# Fitting an antibody to a charged, aromatic patch on lactoylglutathione lyase

A surface that mixes charged side chains with aromatic rings poses an awkward chemical problem. Covering the rings can be favorable, but covering the charges beside them strips away water that a binder must replace with polar partners. This site on lactoylglutathione lyase from Pseudoalteromonas is such a surface, and the binder is an antibody Fv.

Target sequence: MQVDDIRVFVPCKNYQQSCDFYQALGFNVEPASGDLSIATSGECSLFLQRYYKKEFAENLMLQVCVLNINEAFNTISKLTHFDIRFEGIKQEPWGKVIYLWGPSGELLHITELN

Starting design: VH: EVQLQESGAELMKPGASVKISCKATGYTFTLAFMEWIKQRPGHSLEWIGEINPLRGTTYYNEKVKGKVTFTADASSNTAYMQLSSLTSEDSAVYYCARDGPGDRYWGQGTTLTVSS VL: DIELTQSPATLSVTPGDSVSLSCRASQSVNENLHWYQQKSHESPRLLIKYATTLLSGIPSRFSGSGSGTDFTLSINSVETEDFGVYFCQQVYDDYSTFGGGTKLDIK

The structures and the effect of each mutation are computed predictions, not measurements. Numbering is sequential along each chain, with no antibody scheme applied.

At the start, the heavy chain meets target Y51, K53, E55 and F56, while the light chain meets target K13, N14, D35, R50 and K54. Each mutant is built on, and compared with, the best design so far.

## Mutant 1

Is binding gained or reduced with heavy-chain F33Y and D99N?

Prediction: Neither; it's about unchanged. In CDR-H1, Y33 keeps phenylalanine's packing against target K53 and F56 and adds a hydrogen bond to E55. In CDR-H3, N99 keeps a backbone hydrogen bond to target Y51 but loses the salt bridge to K53, which pairs with light-chain D94 instead. Gains and losses may cancel, and the starting design stays.

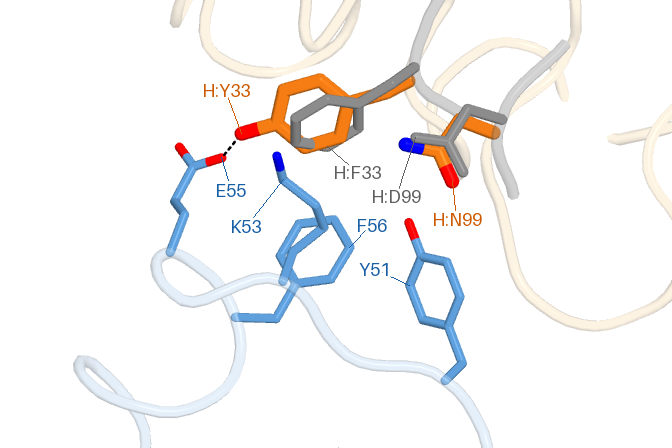
Heavy-chain F33Y and D99N near target Y51, K53, E55 and F56, with old side chains gray, new ones orange and target residues blue. Each close-up shows one of several predicted models, with close polar atoms joined by dashes; the description keeps to bonds found in a majority of the models.

## Mutant 2

Do heavy-chain D99N and light-chain Y92L damage the interface?

Prediction: No, they likely benefit binding. N99 again gives up the salt bridge to target K53, and heavy-chain T57 loses hold of target E55. In CDR-L3, however, L92 rests against both target K13 and Y52, where tyrosine packed only against K13. The smaller leucine may fit there more easily, though its effect isn't isolated. Both mutations carry forward.

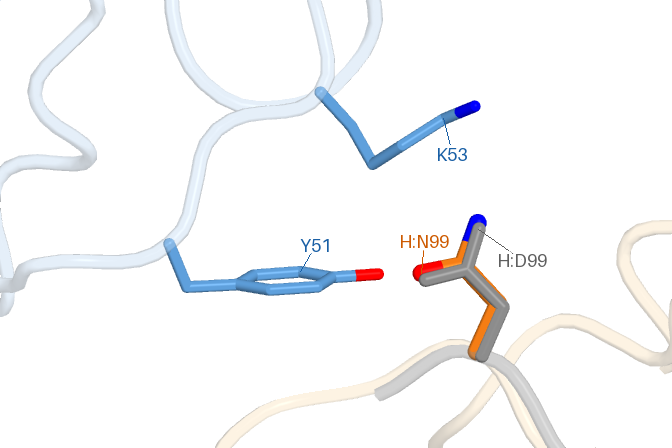
Heavy-chain D99N beside target Y51 and K53.

## Mutant 3

Would heavy-chain F33R and N99Y with light-chain N30H make a stronger or weaker candidate?

Prediction: Much weaker, it seems. The antibody can no longer be placed reliably. Arginine brings a positive charge where F33 lay against target K53, and tyrosine adds bulk where N99 bonded to target Y51. Repulsion or crowding could be responsible, as could disturbing N30's contact with target N14.

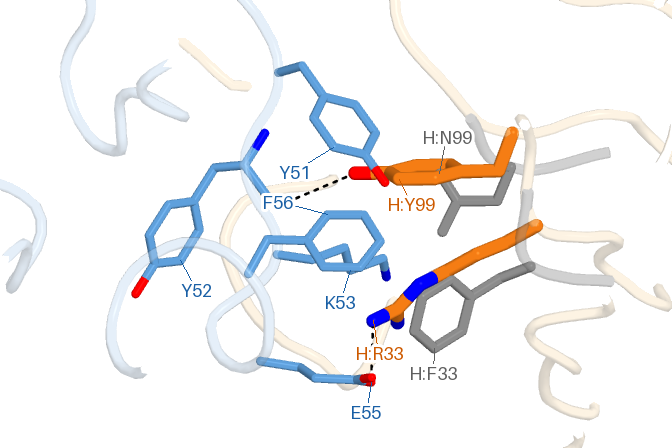
Heavy-chain F33R and N99Y among target Y51, Y52, K53, E55 and F56.

## Mutant 4

Where does heavy-chain F33V with light-chain K49V belong: stronger binder, weaker binder or no change?

Prediction: Far weaker binder, with no dependable structure of the complex. Valine probably cannot span target K53 and F56 as the F33 ring does, and it cannot replace the salt bridge from framework residue K49 to target D35.

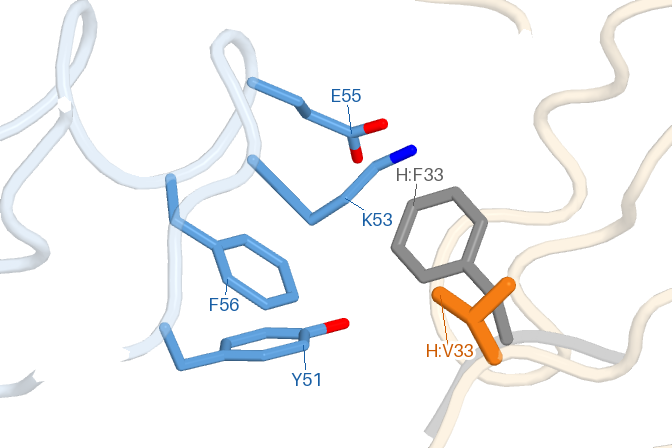
Heavy-chain F33V overlaid on the earlier pose, near target K53 and F56.

## Mutant 5

Is binding gained or reduced with light-chain N30D and L92Y?

Prediction: Sharply reduced. In CDR-L1, N30 sat against target N14, whereas D30 only grazes K13 and N14. The restored Y92 gains a hydrogen bond to target K13 but loses leucine's contact with Y52. Snug packing may matter more here than an extra polar bond.

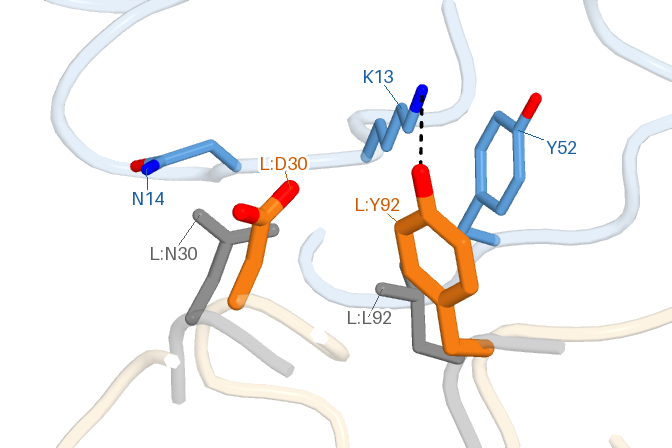
Light-chain L92Y and N30D with target K13, N14 and Y52.

## Mutant 6

Do heavy-chain A32G and F33Y, together with light-chain E31V, harm the interface?

Prediction: No, binding likely improves. G32 brushes target Y51 and F56, where alanine had no steady contact. Y33 keeps the ring packing and hydrogen-bonds to target E55, which loses its bonds to heavy-chain N52 and R55. V31 trades a salt bridge with target R50 for packing against N14.

Nearby, light-chain T53 settles against target R50, while light-chain Y50 gains contact with target Y51 and shifts its hydrogen bond from the backbone of R50 to that of Y52. The benefit may come from this broader rearrangement. All three mutations are kept.

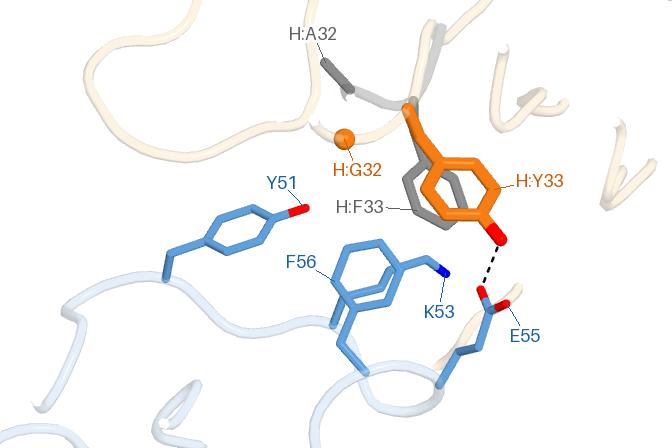
Heavy-chain F33Y and A32G facing target Y51, K53, E55 and F56.

## Mutant 7

Would heavy-chain G102S with light-chain Y50H and L92I be a stronger or weaker candidate?

Prediction: Far weaker, it seems, and its position on the target is uncertain. In CDR-L2, histidine may be too short to reproduce Y50's contacts along target R50, Y51 and Y52. Serine also adds a side chain near target D35, and isoleucine changes the shape presented to target K13.

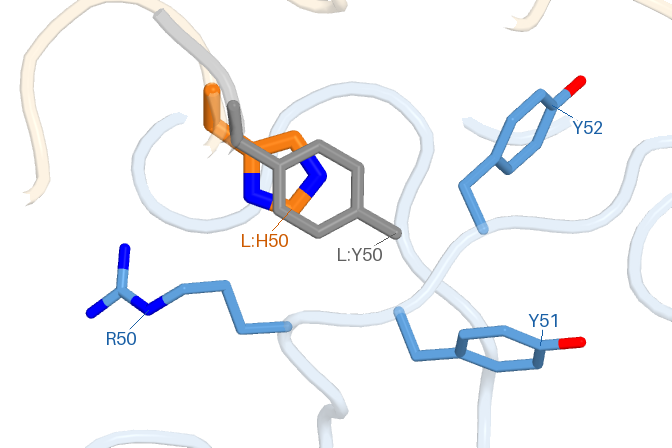
Light-chain Y50H overlaid on the earlier pose, beside target R50, Y51 and Y52.

## Mutant 8

Which bin fits heavy-chain Y33D and N99H with light-chain N32G: stronger, weaker or unchanged?

Prediction: Much weaker. No convincing complex emerges. Aspartate removes the Y33 ring and would put a negative charge near target E55. The other mutations may disturb hydrogen bonds involving backbone atoms, from N99 to target Y51 and from N32 to target K13.

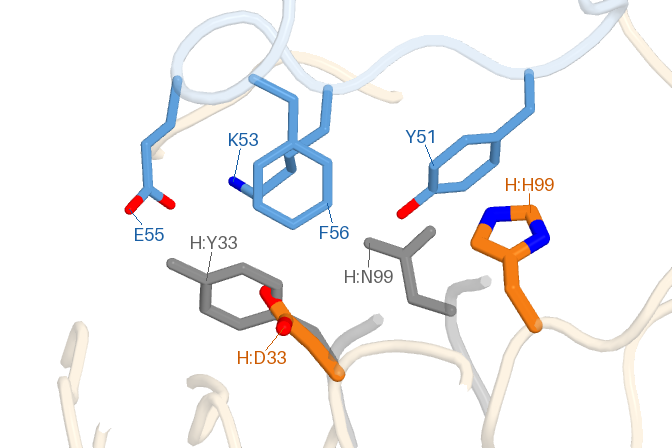
Heavy-chain Y33D and N99H overlaid on the earlier pose, with target Y51, K53, E55 and F56.

## Mutant 9

Is binding gained or reduced with heavy-chain Y33D and light-chain T53M?

Prediction: Greatly reduced, leaving no trustworthy placement. Aspartate again replaces the ring that covered target K53 and F56. In CDR-L2, methionine lacks the hydroxyl of T53, which hydrogen-bonded to target R50. Either loss could explain the drop.

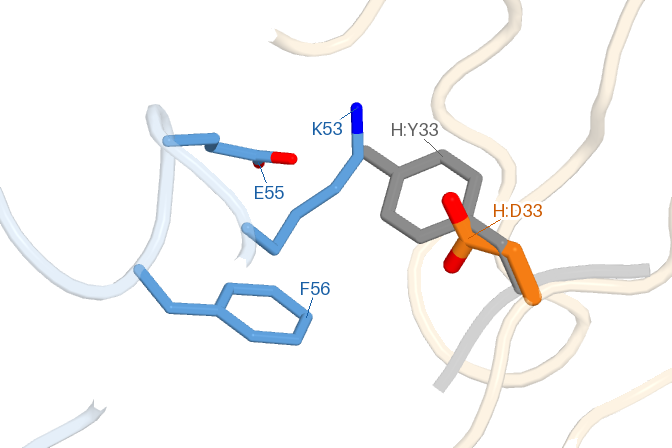
Heavy-chain Y33D overlaid on the earlier pose, near target K53, E55 and F56.

## Mutant 10

Does heavy-chain Y59P with light-chain Y50I and V91L damage the interface?

Prediction: Yes, binding likely suffers badly, and the new contacts are unclear. Isoleucine lacks both the ring and the hydroxyl that Y50 offered target R50, Y51 and Y52. Y59 and V91 only skimmed the target, but proline and a larger leucine could distort the antibody's loops.

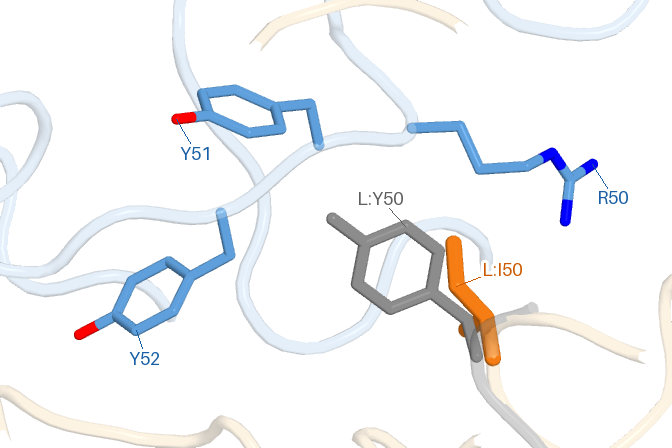
Light-chain Y50I with target R50, Y51 and Y52.

## Mutant 11

Would heavy-chain Y59V and G100M with light-chain T53Q bind more strongly or more weakly?

Prediction: Much more weakly, it seems, with no settled binding geometry. G100 in CDR-H3 lay close to target Y51, perhaps leaving no room for methionine. Glutamine may be too long to mimic T53 against target R50, while valine replaces a ring with little target contact.

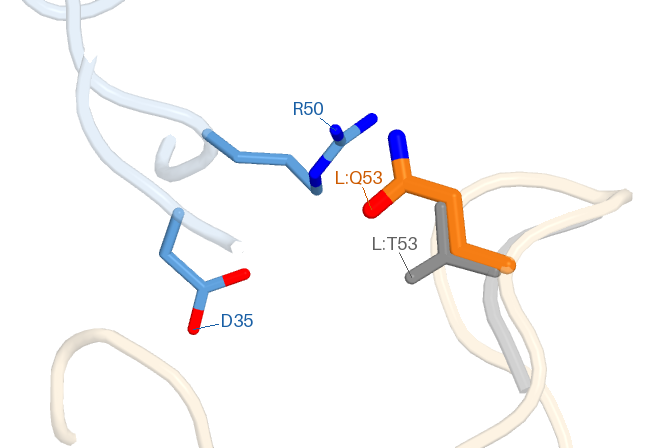
Light-chain T53Q overlaid on the earlier pose, near target D35 and R50.

## Mutant 12

How should heavy-chain P101A with light-chain V31I be sorted: stronger, weaker or no change?

Prediction: Far weaker. Modest as these mutations look, the complex becomes uncertain. P101 pressed against target Y51 and probably stiffened CDR-H3, and alanine may do neither. Isoleucine could also overfill the space where V31 met target N14.

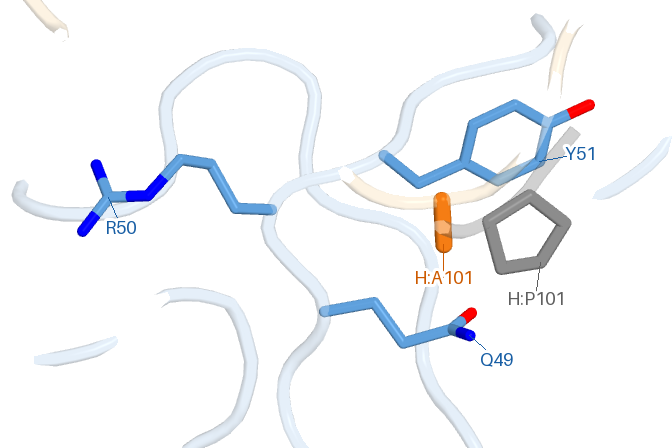
Heavy-chain P101A overlaid on the earlier pose, beside target Q49, R50 and Y51.

## Mutant 13

Is binding gained or reduced with heavy-chain Y59H and light-chain L55V?

Prediction: Gained. In CDR-H2, Y59 lightly touched target K53 and E55, and histidine only brushes K53. Light-chain position 55 makes no steady target contact before or after. The contacts don't explain this improvement, but both mutations join the best design so far.

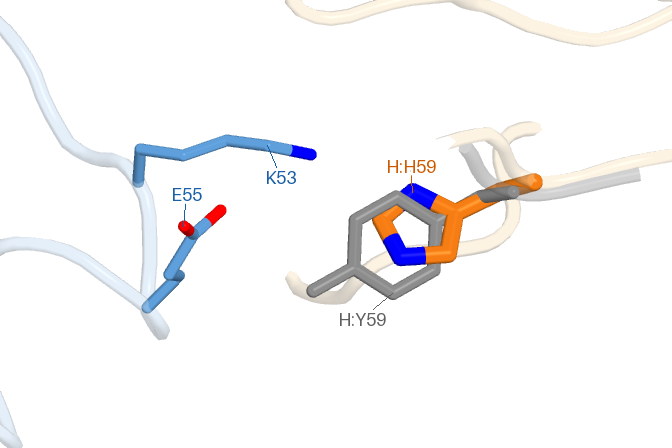
Heavy-chain Y59H near target K53 and E55.

## Mutant 14

Do heavy-chain Y33L and light-chain K49G hurt the interface?

Prediction: Yes, binding likely suffers severely, and no reliable arrangement remains. Leucine is hydrophobic but lacks the flat ring and hydroxyl with which Y33 engaged target K53, E55 and F56. Glycine removes the salt bridge to target D35, so the blame cannot be assigned to one position.

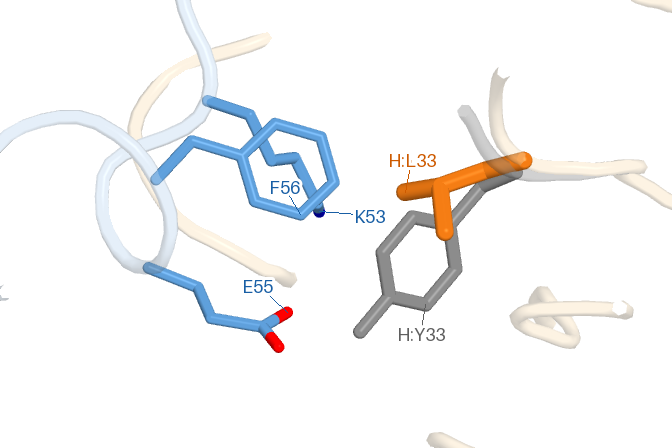
Heavy-chain Y33L overlaid on the earlier pose, facing target K53, E55 and F56.

## Mutant 15

Would heavy-chain G100R and P101N make a stronger or weaker candidate?

Prediction: Much weaker, it seems, without a clear fit to the target. Glycine and proline have unusual backbone preferences that may shape CDR-H3 around target Y51. Larger polar residues could spoil both that shape and proline's packing.

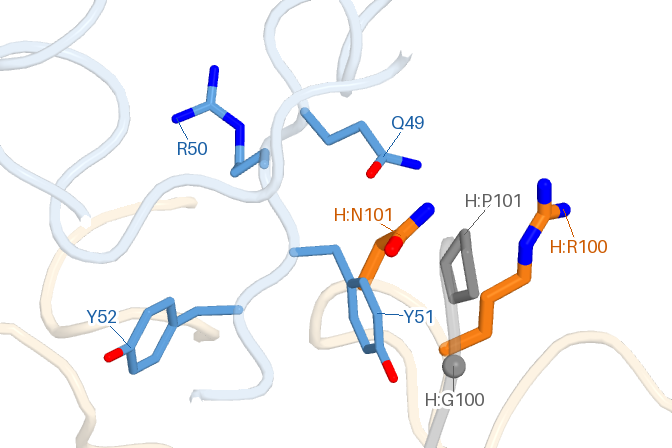
Heavy-chain P101N and G100R overlaid on the earlier pose, with target Q49, R50, Y51 and Y52.

## Mutant 16

Where do light-chain Y50F and T53L fall: stronger binder, weaker binder or no change?

Prediction: Far weaker binder. Both new side chains still lie against target R50, but each lacks a hydroxyl. F50 loses the hydrogen bond to the target's Y52 backbone and the packing against Y51, and L53 loses the hydrogen bond to target R50. Heavy-chain Y33 also stops packing against target E55 and F56, suggesting that one or both hydroxyls help align the whole interface.

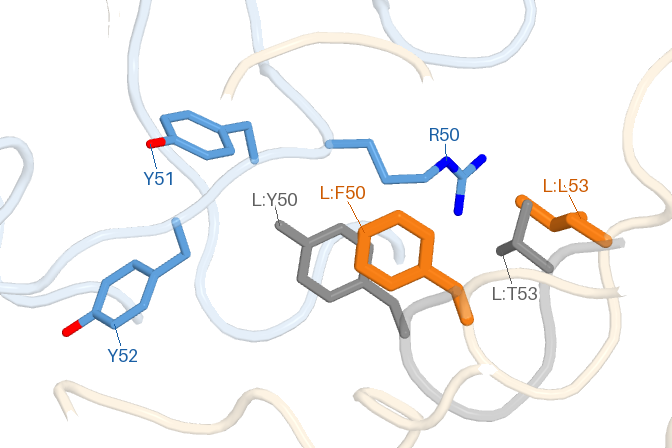
Light-chain Y50F and T53L beside target R50, Y51 and Y52.

## Mutant 17

Is binding gained or reduced with heavy-chain G32R, Y33A and G102P?

Prediction: Heavily reduced, with no credible placement. Alanine removes the ring that met target K53, E55 and F56. Arginine may crowd target Y51 and F56, and proline may bend CDR-H3 where glycine approached target D35.

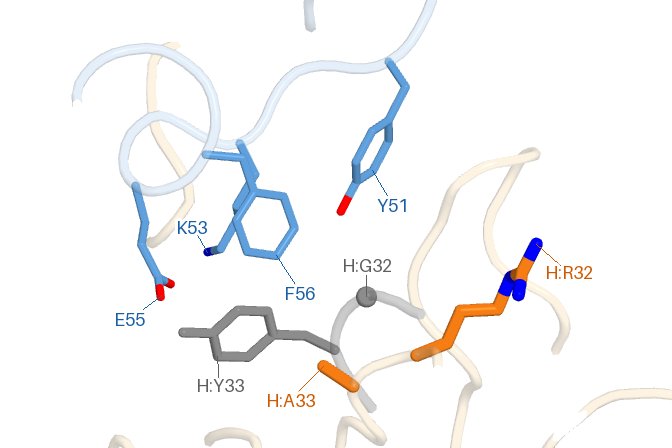
Heavy-chain Y33A and G32R overlaid on the earlier pose, near target Y51, K53, E55 and F56.

## The final design

The best design overall is mutant 13, carrying heavy-chain A32G, F33Y, Y59H and D99N and light-chain E31V, L55V and Y92L. It is predicted to bind far better than the start, with moderate confidence in the modelled interface.

Final sequence: VH: EVQLQESGAELMKPGASVKISCKATGYTFTLGYMEWIKQRPGHSLEWIGEINPLRGTTHYNEKVKGKVTFTADASSNTAYMQLSSLTSEDSAVYYCARNGPGDRYWGQGTTLTVSS VL: DIELTQSPATLSVTPGDSVSLSCRASQSVNVNLHWYQQKSHESPRLLIKYATTLVSGIPSRFSGSGSGTDFTLSINSVETEDFGVYFCQQVLDDYSTFGGGTKLDIK

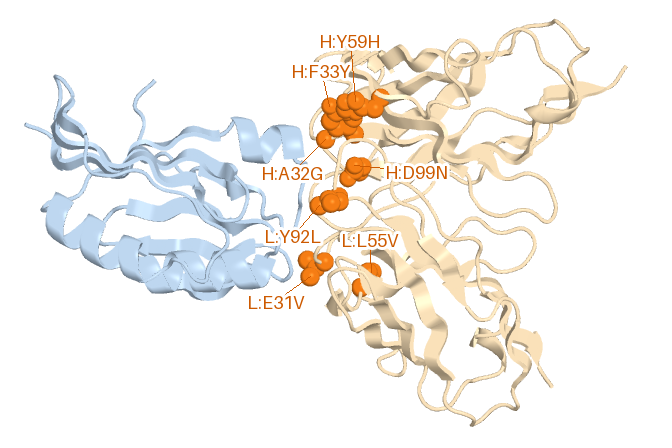
The final complex, with the target pale blue, the binder pale orange and side chains that differ from the start as orange spheres.

## What this target wants

Because mutations always came in groups, preferences at single positions are inferences. The predictions favor two tyrosines that combine packing with hydrogen bonding: heavy-chain Y33 against target K53, E55 and F56, and light-chain Y50 along target R50, Y51 and Y52. Light-chain T53 adds a small hydroxyl-bearing partner for target R50, while heavy-chain N99 and P101 hold target Y51.

The favored design pairs target K53 with acidic heavy-chain E50 and light-chain D94, and target D35 with basic light-chain K49. Around target K13 and N14, it uses aliphatic light-chain V31 and L92 beside hydrogen-bonding N30 and N32. Not every salt bridge appears necessary, since those from heavy-chain D99 and light-chain E31 vanish in improved mutants.

The predictions argue against removing either aromatic anchor, stripping the hydroxyls from light-chain Y50 and T53, or giving up light-chain K49 or heavy-chain P101. They also favor leaving glycine at heavy-chain positions 32, 100 and 102, where larger residues may not fit.